The target is an HPr domain-containing protein from Eubacteriales, possibly just one domain of it: MSEFFVSLSSIEDVRQFVNAATCCPCEVDVLSGRYVIDAKSIMGLFSLDLSHPVKVEVHGSDADRSAFEQSVAAFEVKQTQ

The starting binder was an antibody Fv: VH: QVQLQESGAEVMKPGASVKISCKATGYASLALLSEWMKQRPGGGLEYIGEIHLFLGITYYNEKFKGKATFTADTSSNTAYMQLSSLTSEDSAVYYCARTNIFGTYWGQGTTLTVSS VL: DIELTQSPATLSVTPGDSVSLSCRASQSVDDYLHWYQQKSHEPPRLLIKYATTLVSGIPSRFSGSGSGTDFTLSINSVETEDFGMYFCGQSDSNPMTFGGGTKLEIK

Structure prediction before any mutation:
């Protein structure tokens, strides 16, 4: 399991992120503190306060993670962990 | 103007059950994660839990498991919290709140008084 | 559960004074720390989200700082409408928890 952070600042960003997540063969979770939401659920993501960067966890191989991270690289941000 | 409307104040006897509603209107109707808090007179806030109106996913604070039960009616955009086996310790103001990509909304509060 | 400890319990000040309110978490909550104002017989009002972000519509005299375990809400030049209760709340871990509050009152 590996993690990175994204900033989804518009409805279009969320739509593109969910599309990418749906194409990922593995489970992808989005975390906003206490909330854990399936990245493939657009209704779940719209329930989050996305004015703050969110954590992405890809539950798959390193190759699957790297491919997914690259597909959403436009949204990726650095976060102090 | 309140975009989350809670049901009115309740006076109940010990052992009874009560169901508090929280109806969203306006932009709050787009917020589908409904959260619930308890506040006793002069006290701080306690988090009870939440329900996602569309997905049906719930979380209950362990302190309130068996006391609180969440349900929802998506067609009326209304979340419900039922409190069972009421005691005087349940006398409080209960708030619903909703948060989404567009903002955070609070209900006006429902005062519950449990007295013999 | 993550305990949030607010200090002081009460601040007595004159309008125009600047004040700072403290919130300490029992373990790191990163920046998932929020500040609320509550006046008598009203629901809480969110002032600062994620430790430092001023909520739209909140006067700029309010500001937040800190991360991890130590957080501060600052009010520059207190106005008469600012008197009331102030709570911190954390959304890092379930259950969400809230501090006991700081009462800001007129001296």

Antibody residues are marked HC (heavy chain) or LC (light chain), unmarked residues belong to the target, and numbering is sequential along each chain. Nothing here was measured; every structure and outcome is a prediction.

In the starting complex, target R34 formed salt bridges with HC E35 and HC E50 and hydrogen-bonded to the CDR-L3 backbone, while its neighbor Y35 lay against HC L33. The heavy-chain loops also covered a largely nonpolar helical surface comprising I11, M43, F46 and S47. The light chain met a polar loop bearing target D49, S51 and H52. Each mutant was built on, and compared with, the best design so far, called the parent sequence.

The first mutant combined HC L33D, HC E35Q and HC F102V. The leucine had rested on Y35, the glutamate had bonded to R34 and Y35, and the phenylalanine had touched I11. After these mutations, predicted affinity was far lower. No reliable pose emerged, but trading nonpolar contact for charge while neutralizing a salt bridge was plausibly costly.

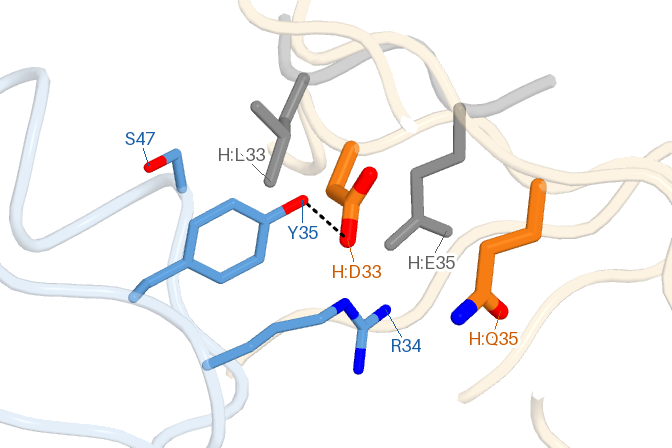
HC L33D and HC E35Q beside target R34, Y35 and S47, with old side chains gray, new ones orange and target residues blue. These views use one predicted model apiece and draw its polar contacts as dashes; the text counts only contacts that most of the models share.

HC S29F replaced a CDR-H1 serine that had no consistent contact with the target. Modelled binding improved, and the mutant became the parent sequence. The ring lay against I11, neighboring HC L30 reached M43 and F46, and HC I101 gained a backbone hydrogen bond with L50. Fuller burial of the nonpolar helical surface probably explained the gain.

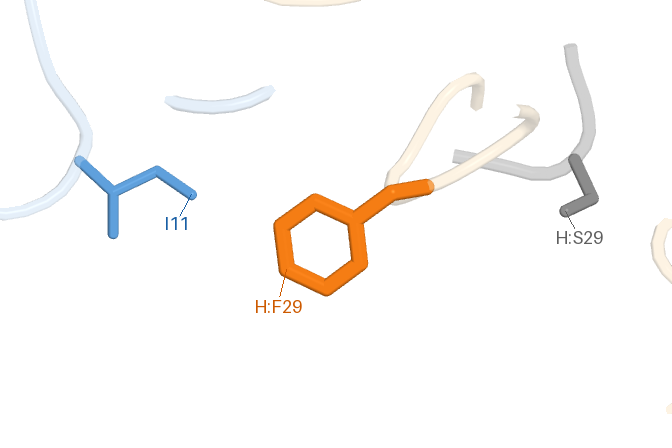
HC S29F near target I11, with the old binder overlaid on the new pose.

HC H52F changed a CDR-H2 histidine that hydrogen-bonded to S47 and the backbone of M43. Computed binding strength seemed about level with that of the parent sequence, which was retained. Phenylalanine gave up those bonds but nestled against Y35, I37 and S47, suggesting an even exchange of polar for nonpolar contact.

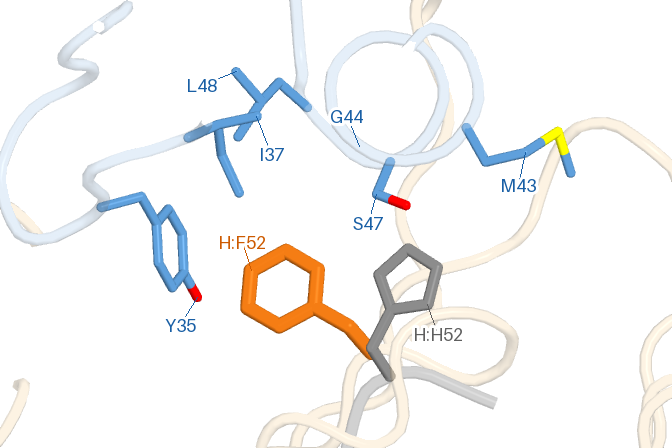
HC H52F among target Y35, I37, M43, G44, S47 and L48.

HC H52V altered the same histidine, this time with HC G103A and LC Y32W. The glycine had grazed D49, and the tyrosine had covered target S32, G33 and H52 while bonding to the G33 backbone. The predicted consequence for complex formation was a large loss. Without a dependable pose, lost hydrogen bonds could not be distinguished from crowding by the larger residues.

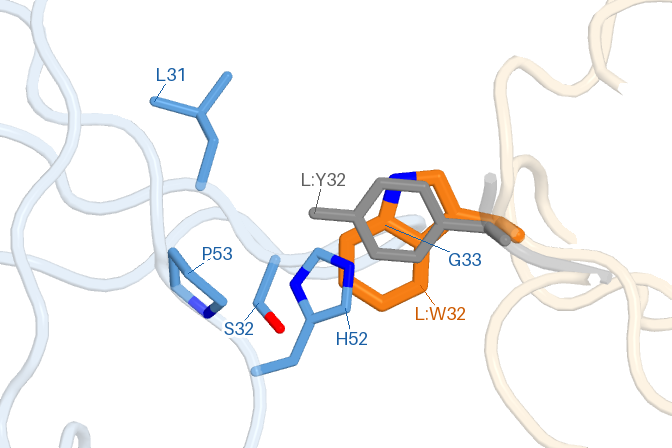
LC Y32W beside target L31, S32, G33, H52 and P53.

LC Y32I replaced that tyrosine alongside HC N100D and LC S91P. The asparagine had skimmed the stretch from F46 to D49, and the serine's backbone had paired with that of R34. Together they likely left complex formation about unaffected in the model, and they were not kept. Isoleucine only brushed G33 and HC F29 left I11, but proline preserved the backbone pairing and LC K49 gained a salt bridge with D49, perhaps in compensation.

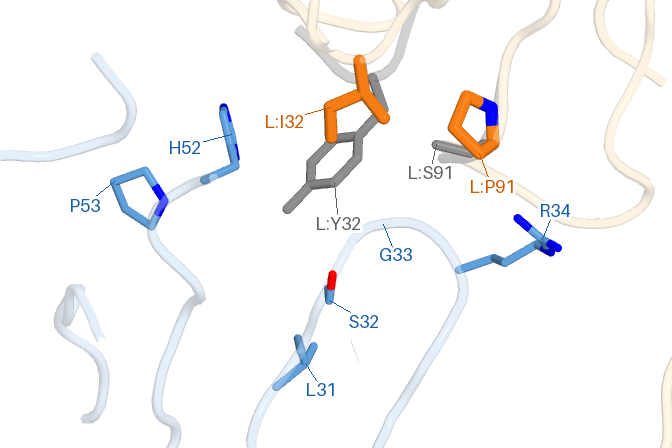
LC Y32I and LC S91P with target L31, S32, G33, R34, H52 and P53.

HC H52F returned with HC L32P and LC S93W, at positions that had only lightly touched M43 and R34, respectively. The combination was a predicted improvement and became the parent sequence. Proline fitted against M43, F46 and S47, phenylalanine again met Y35, I37 and S47, and tryptophan stayed at the fringe of R34. Because HC H52F alone had been neutral, the compact, rigid proline was a plausible contributor, although no mutant isolated it.

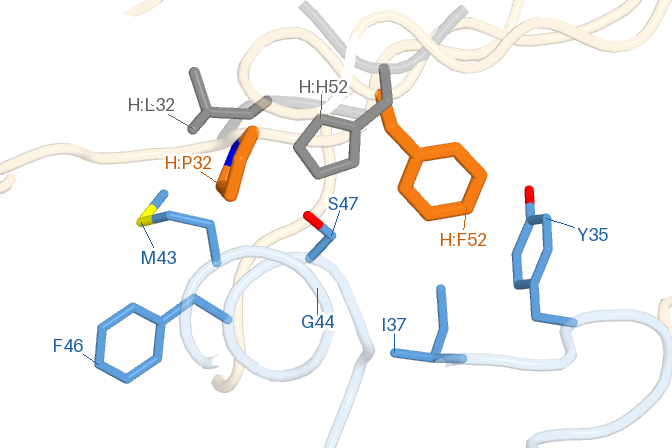
HC H52F and HC L32P among target Y35, I37, M43, G44, F46 and S47.

Next came HC L33F, HC N100L and HC F102Q. The leucine now lay against Y35 and S47, while both CDR-H3 residues made only glancing contacts around D49. After these mutations, expected affinity was far lower. The complex could not be modelled reliably, so crowding by the new ring beside Y35 was only one possible cause.

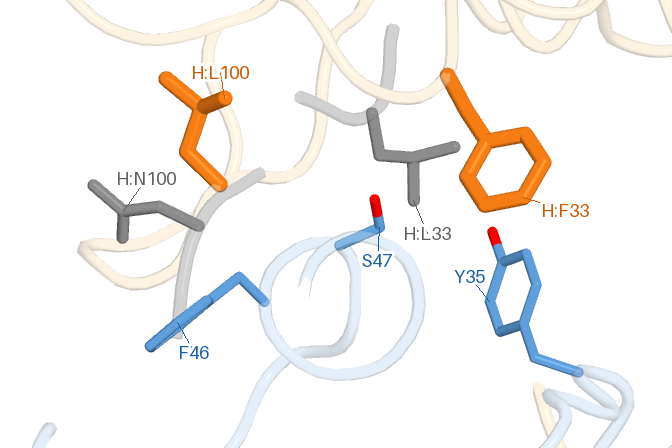
HC L33F and HC N100L near target Y35, F46 and S47.

LC D92G removed the side chain from a CDR-L3 residue whose backbone hydrogen-bonded to that of R34. Predicted binding worsened. The bond survived, so the contacts did not explain the result, though glycine's flexibility may have made the loop costlier to hold in place.

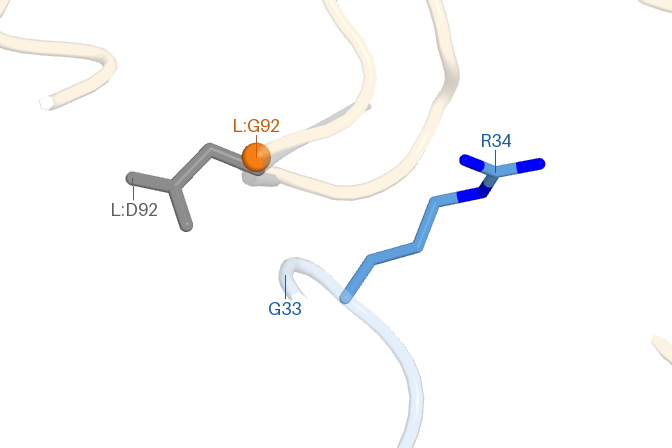
LC D92G beside target G33 and R34.

HC L33Q, LC S91H and LC W93Y changed the leucine on Y35 and S47, the serine bonded to R34, and the tryptophan at its edge. Computed binding strength seemed far lower than for the parent sequence. Glutamine hydrogen-bonded to Y35 in place of leucine's nonpolar contact, histidine kept the backbone pairing with R34, and tyrosine remained peripheral. HC F52 also lost I37, so poorer packing may have outweighed the new polar bonds.

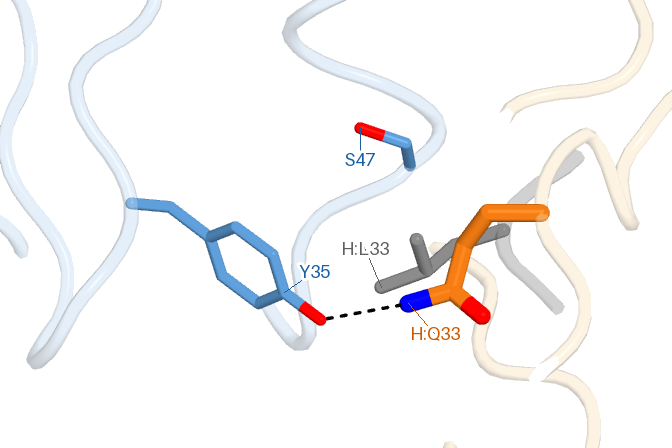
HC L33Q with target Y35 and S47.

HC T99I was combined with LC Y50S and LC S91D. The threonine had sat against L48 and D49, the tyrosine had bonded to D49 and covered target H52, and the serine had held R34. The modelled consequence was a large loss of binding. Isoleucine made only faint contact, and LC S50 bonded to target H52 but no longer reached D49, while aspartate kept the R34 backbone pairing. A looser hold on the D49 loop was a reasonable explanation.

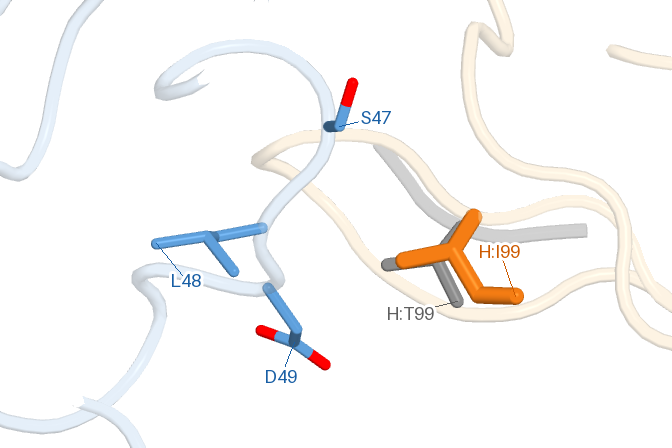
HC T99I near target S47, L48 and D49.

HC T99H, HC F102R and LC M96W replaced the same threonine, a phenylalanine loosely adjoining S9, D49 and S51, and a methionine lying against R34. The set was predicted to disfavor complex formation strongly. It gave no trustworthy pose, possibly because histidine and tryptophan needed more room than the interface offered.

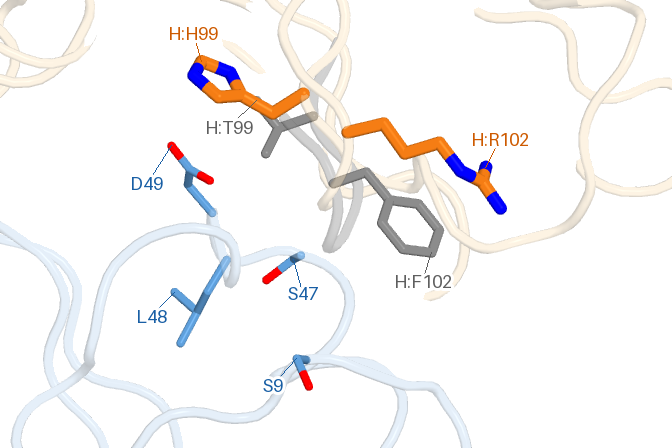
HC T99H and HC F102R with target S9, S47, L48 and D49.

HC E50K and HC F52W altered two residues flanking Y35, while LC S91T altered the serine bonded to R34. By prediction, this was a major setback. No clear binding geometry emerged, but a lysine near positively charged R34 could have been repulsive, and tryptophan may have crowded Y35.

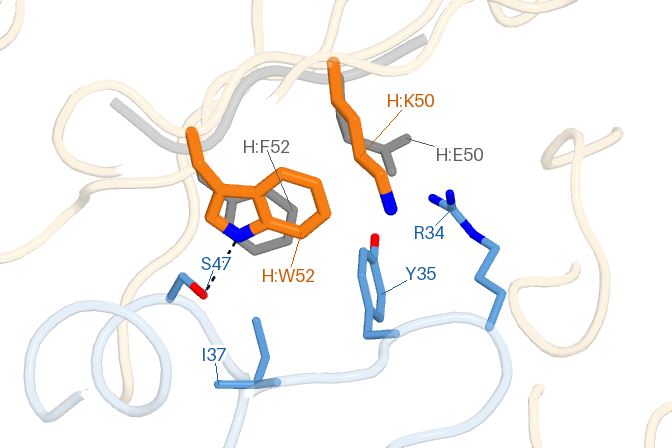
HC F52W and HC E50K beside target R34, Y35, I37 and S47.

HC E50D, HC L55Q and HC I101L followed. The glutamate had touched Y35, the leucine G44, and the isoleucine S10, I11, F46 and L50. After these mutations, predicted affinity was lower. Aspartate formed a salt bridge with R34, but glutamine merely brushed S41, and HC L101 kept only I11 and F46, losing the backbone bond to L50 as well. Isoleucine's branching may have suited this hollow better, though the loss at G44 could also have mattered.

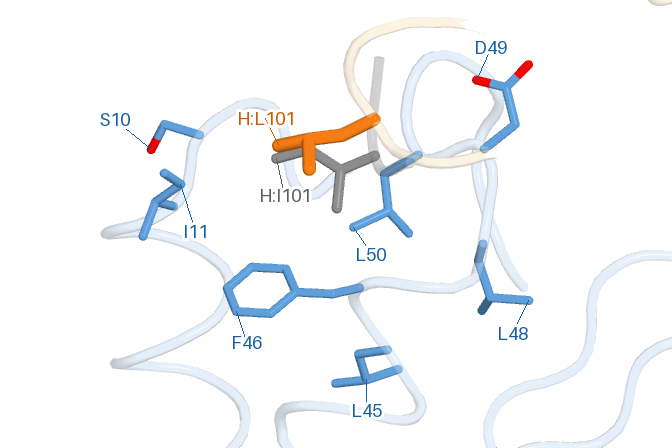
HC I101L among target S10, I11, L45, F46, L48, D49 and L50.

HC L33V, HC T99D and HC I101R changed the residues resting on Y35, on D49 and in that hollow, respectively. Modelled binding worsened sharply. Valine reached S47 but not Y35, aspartate had no lasting contact, and arginine left the hollow to bond with the S9 backbone. An acid facing D49 and a charge in a nonpolar site were both probably poor matches.

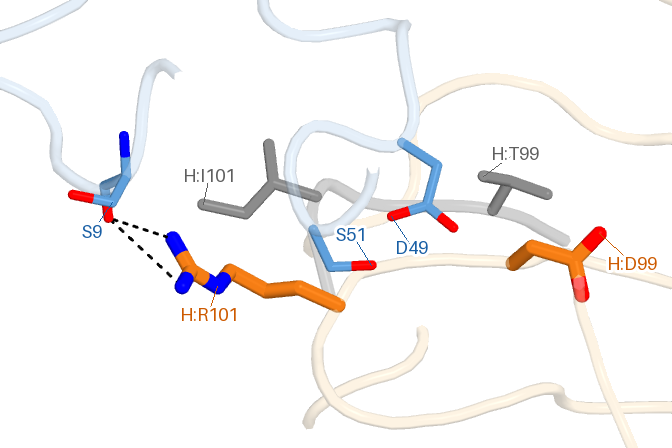
HC I101R and HC T99D near target S9, D49 and S51, with the old binder overlaid on the new pose.

HC E50D reappeared with HC A31V and LC D92N. The glutamate had adjoined Y35, the alanine had lacked a steady partner, and the LC aspartate had paired with the R34 backbone. This was a computed improvement and became the parent sequence. HC D50 and HC Y47 now hydrogen-bonded to Y35, and HC I101 gained a backbone bond with L48, while valine stayed clear of the target and asparagine preserved the pairing. The shorter acid may have fitted Y35 better, but its contribution could not be separated from the others.

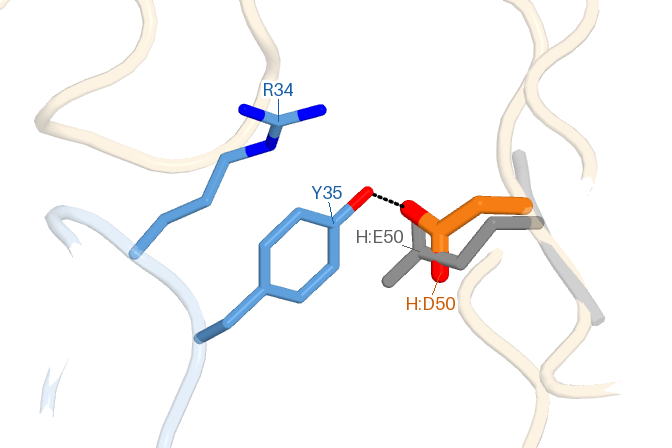
HC E50D beside target R34 and Y35.

HC L33F was then made alone, replacing the leucine against Y35 and S47. Its predicted consequence for complex formation was a large loss. Phenylalanine kept Y35 but lost S47, HC P32 left M43, and the salt bridge from HC E35 to R34 broke. Although salt bridges formed elsewhere, the larger ring apparently disturbed a closely fitted region.

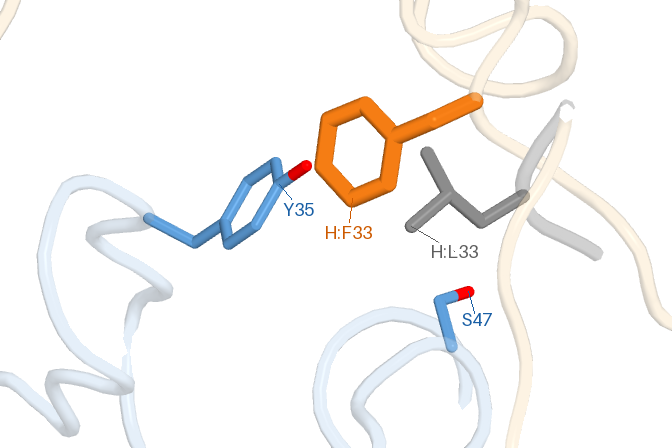
HC L33F with target Y35 and S47.

The best design carried HC S29F, HC A31V, HC L32P, HC E50D, HC H52F, LC D92N and LC S93W. It had a confidently modelled interface and was predicted to bind far better than the starting antibody.

Its sequence was: VH: QVQLQESGAEVMKPGASVKISCKATGYAFLVPLSEWMKQRPGGGLEYIGDIFLFLGITYYNEKFKGKATFTADTSSNTAYMQLSSLTSEDSAVYYCARTNIFGTYWGQGTTLTVSS VL: DIELTQSPATLSVTPGDSVSLSCRASQSVDDYLHWYQQKSHEPPRLLIKYATTLVSGIPSRFSGSGSGTDFTLSINSVETEDFGMYFCGQSNWNPMTFGGGTKLEIK

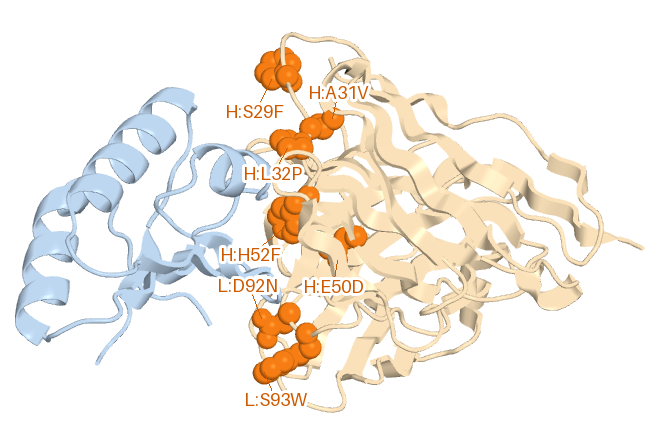
The whole final complex, with the target pale blue, the binder pale orange and side chains that differ from the start shown as orange spheres.

The predictions favor a binder that encloses R34 and Y35, with acids at HC 35 and HC 50, leucine at HC 33, and the backbone of LC 91 and LC 92 paired with R34. On the helical surface, they favor well-fitted nonpolar side chains: isoleucine at HC 101, and proline at HC 32 in company with phenylalanine at HC 52. Phenylalanine at HC 29 helped when introduced, although its contact with I11 was not among the final design's main ones. Along the D49 loop, the favored designs kept a small threonine at HC 99 and a tyrosine at LC 50.

The clearest things to avoid, each tested alone, are phenylalanine at HC 33 and glycine at LC 92. Combined mutations argue more tentatively against polar or shorter residues at HC 33, positive charge at HC 50 or HC 101, and bulk or acidity at HC 99. New salt bridges appeared in several mutants predicted to bind worse, so the predictions favor preserving close packing over adding charge pairs.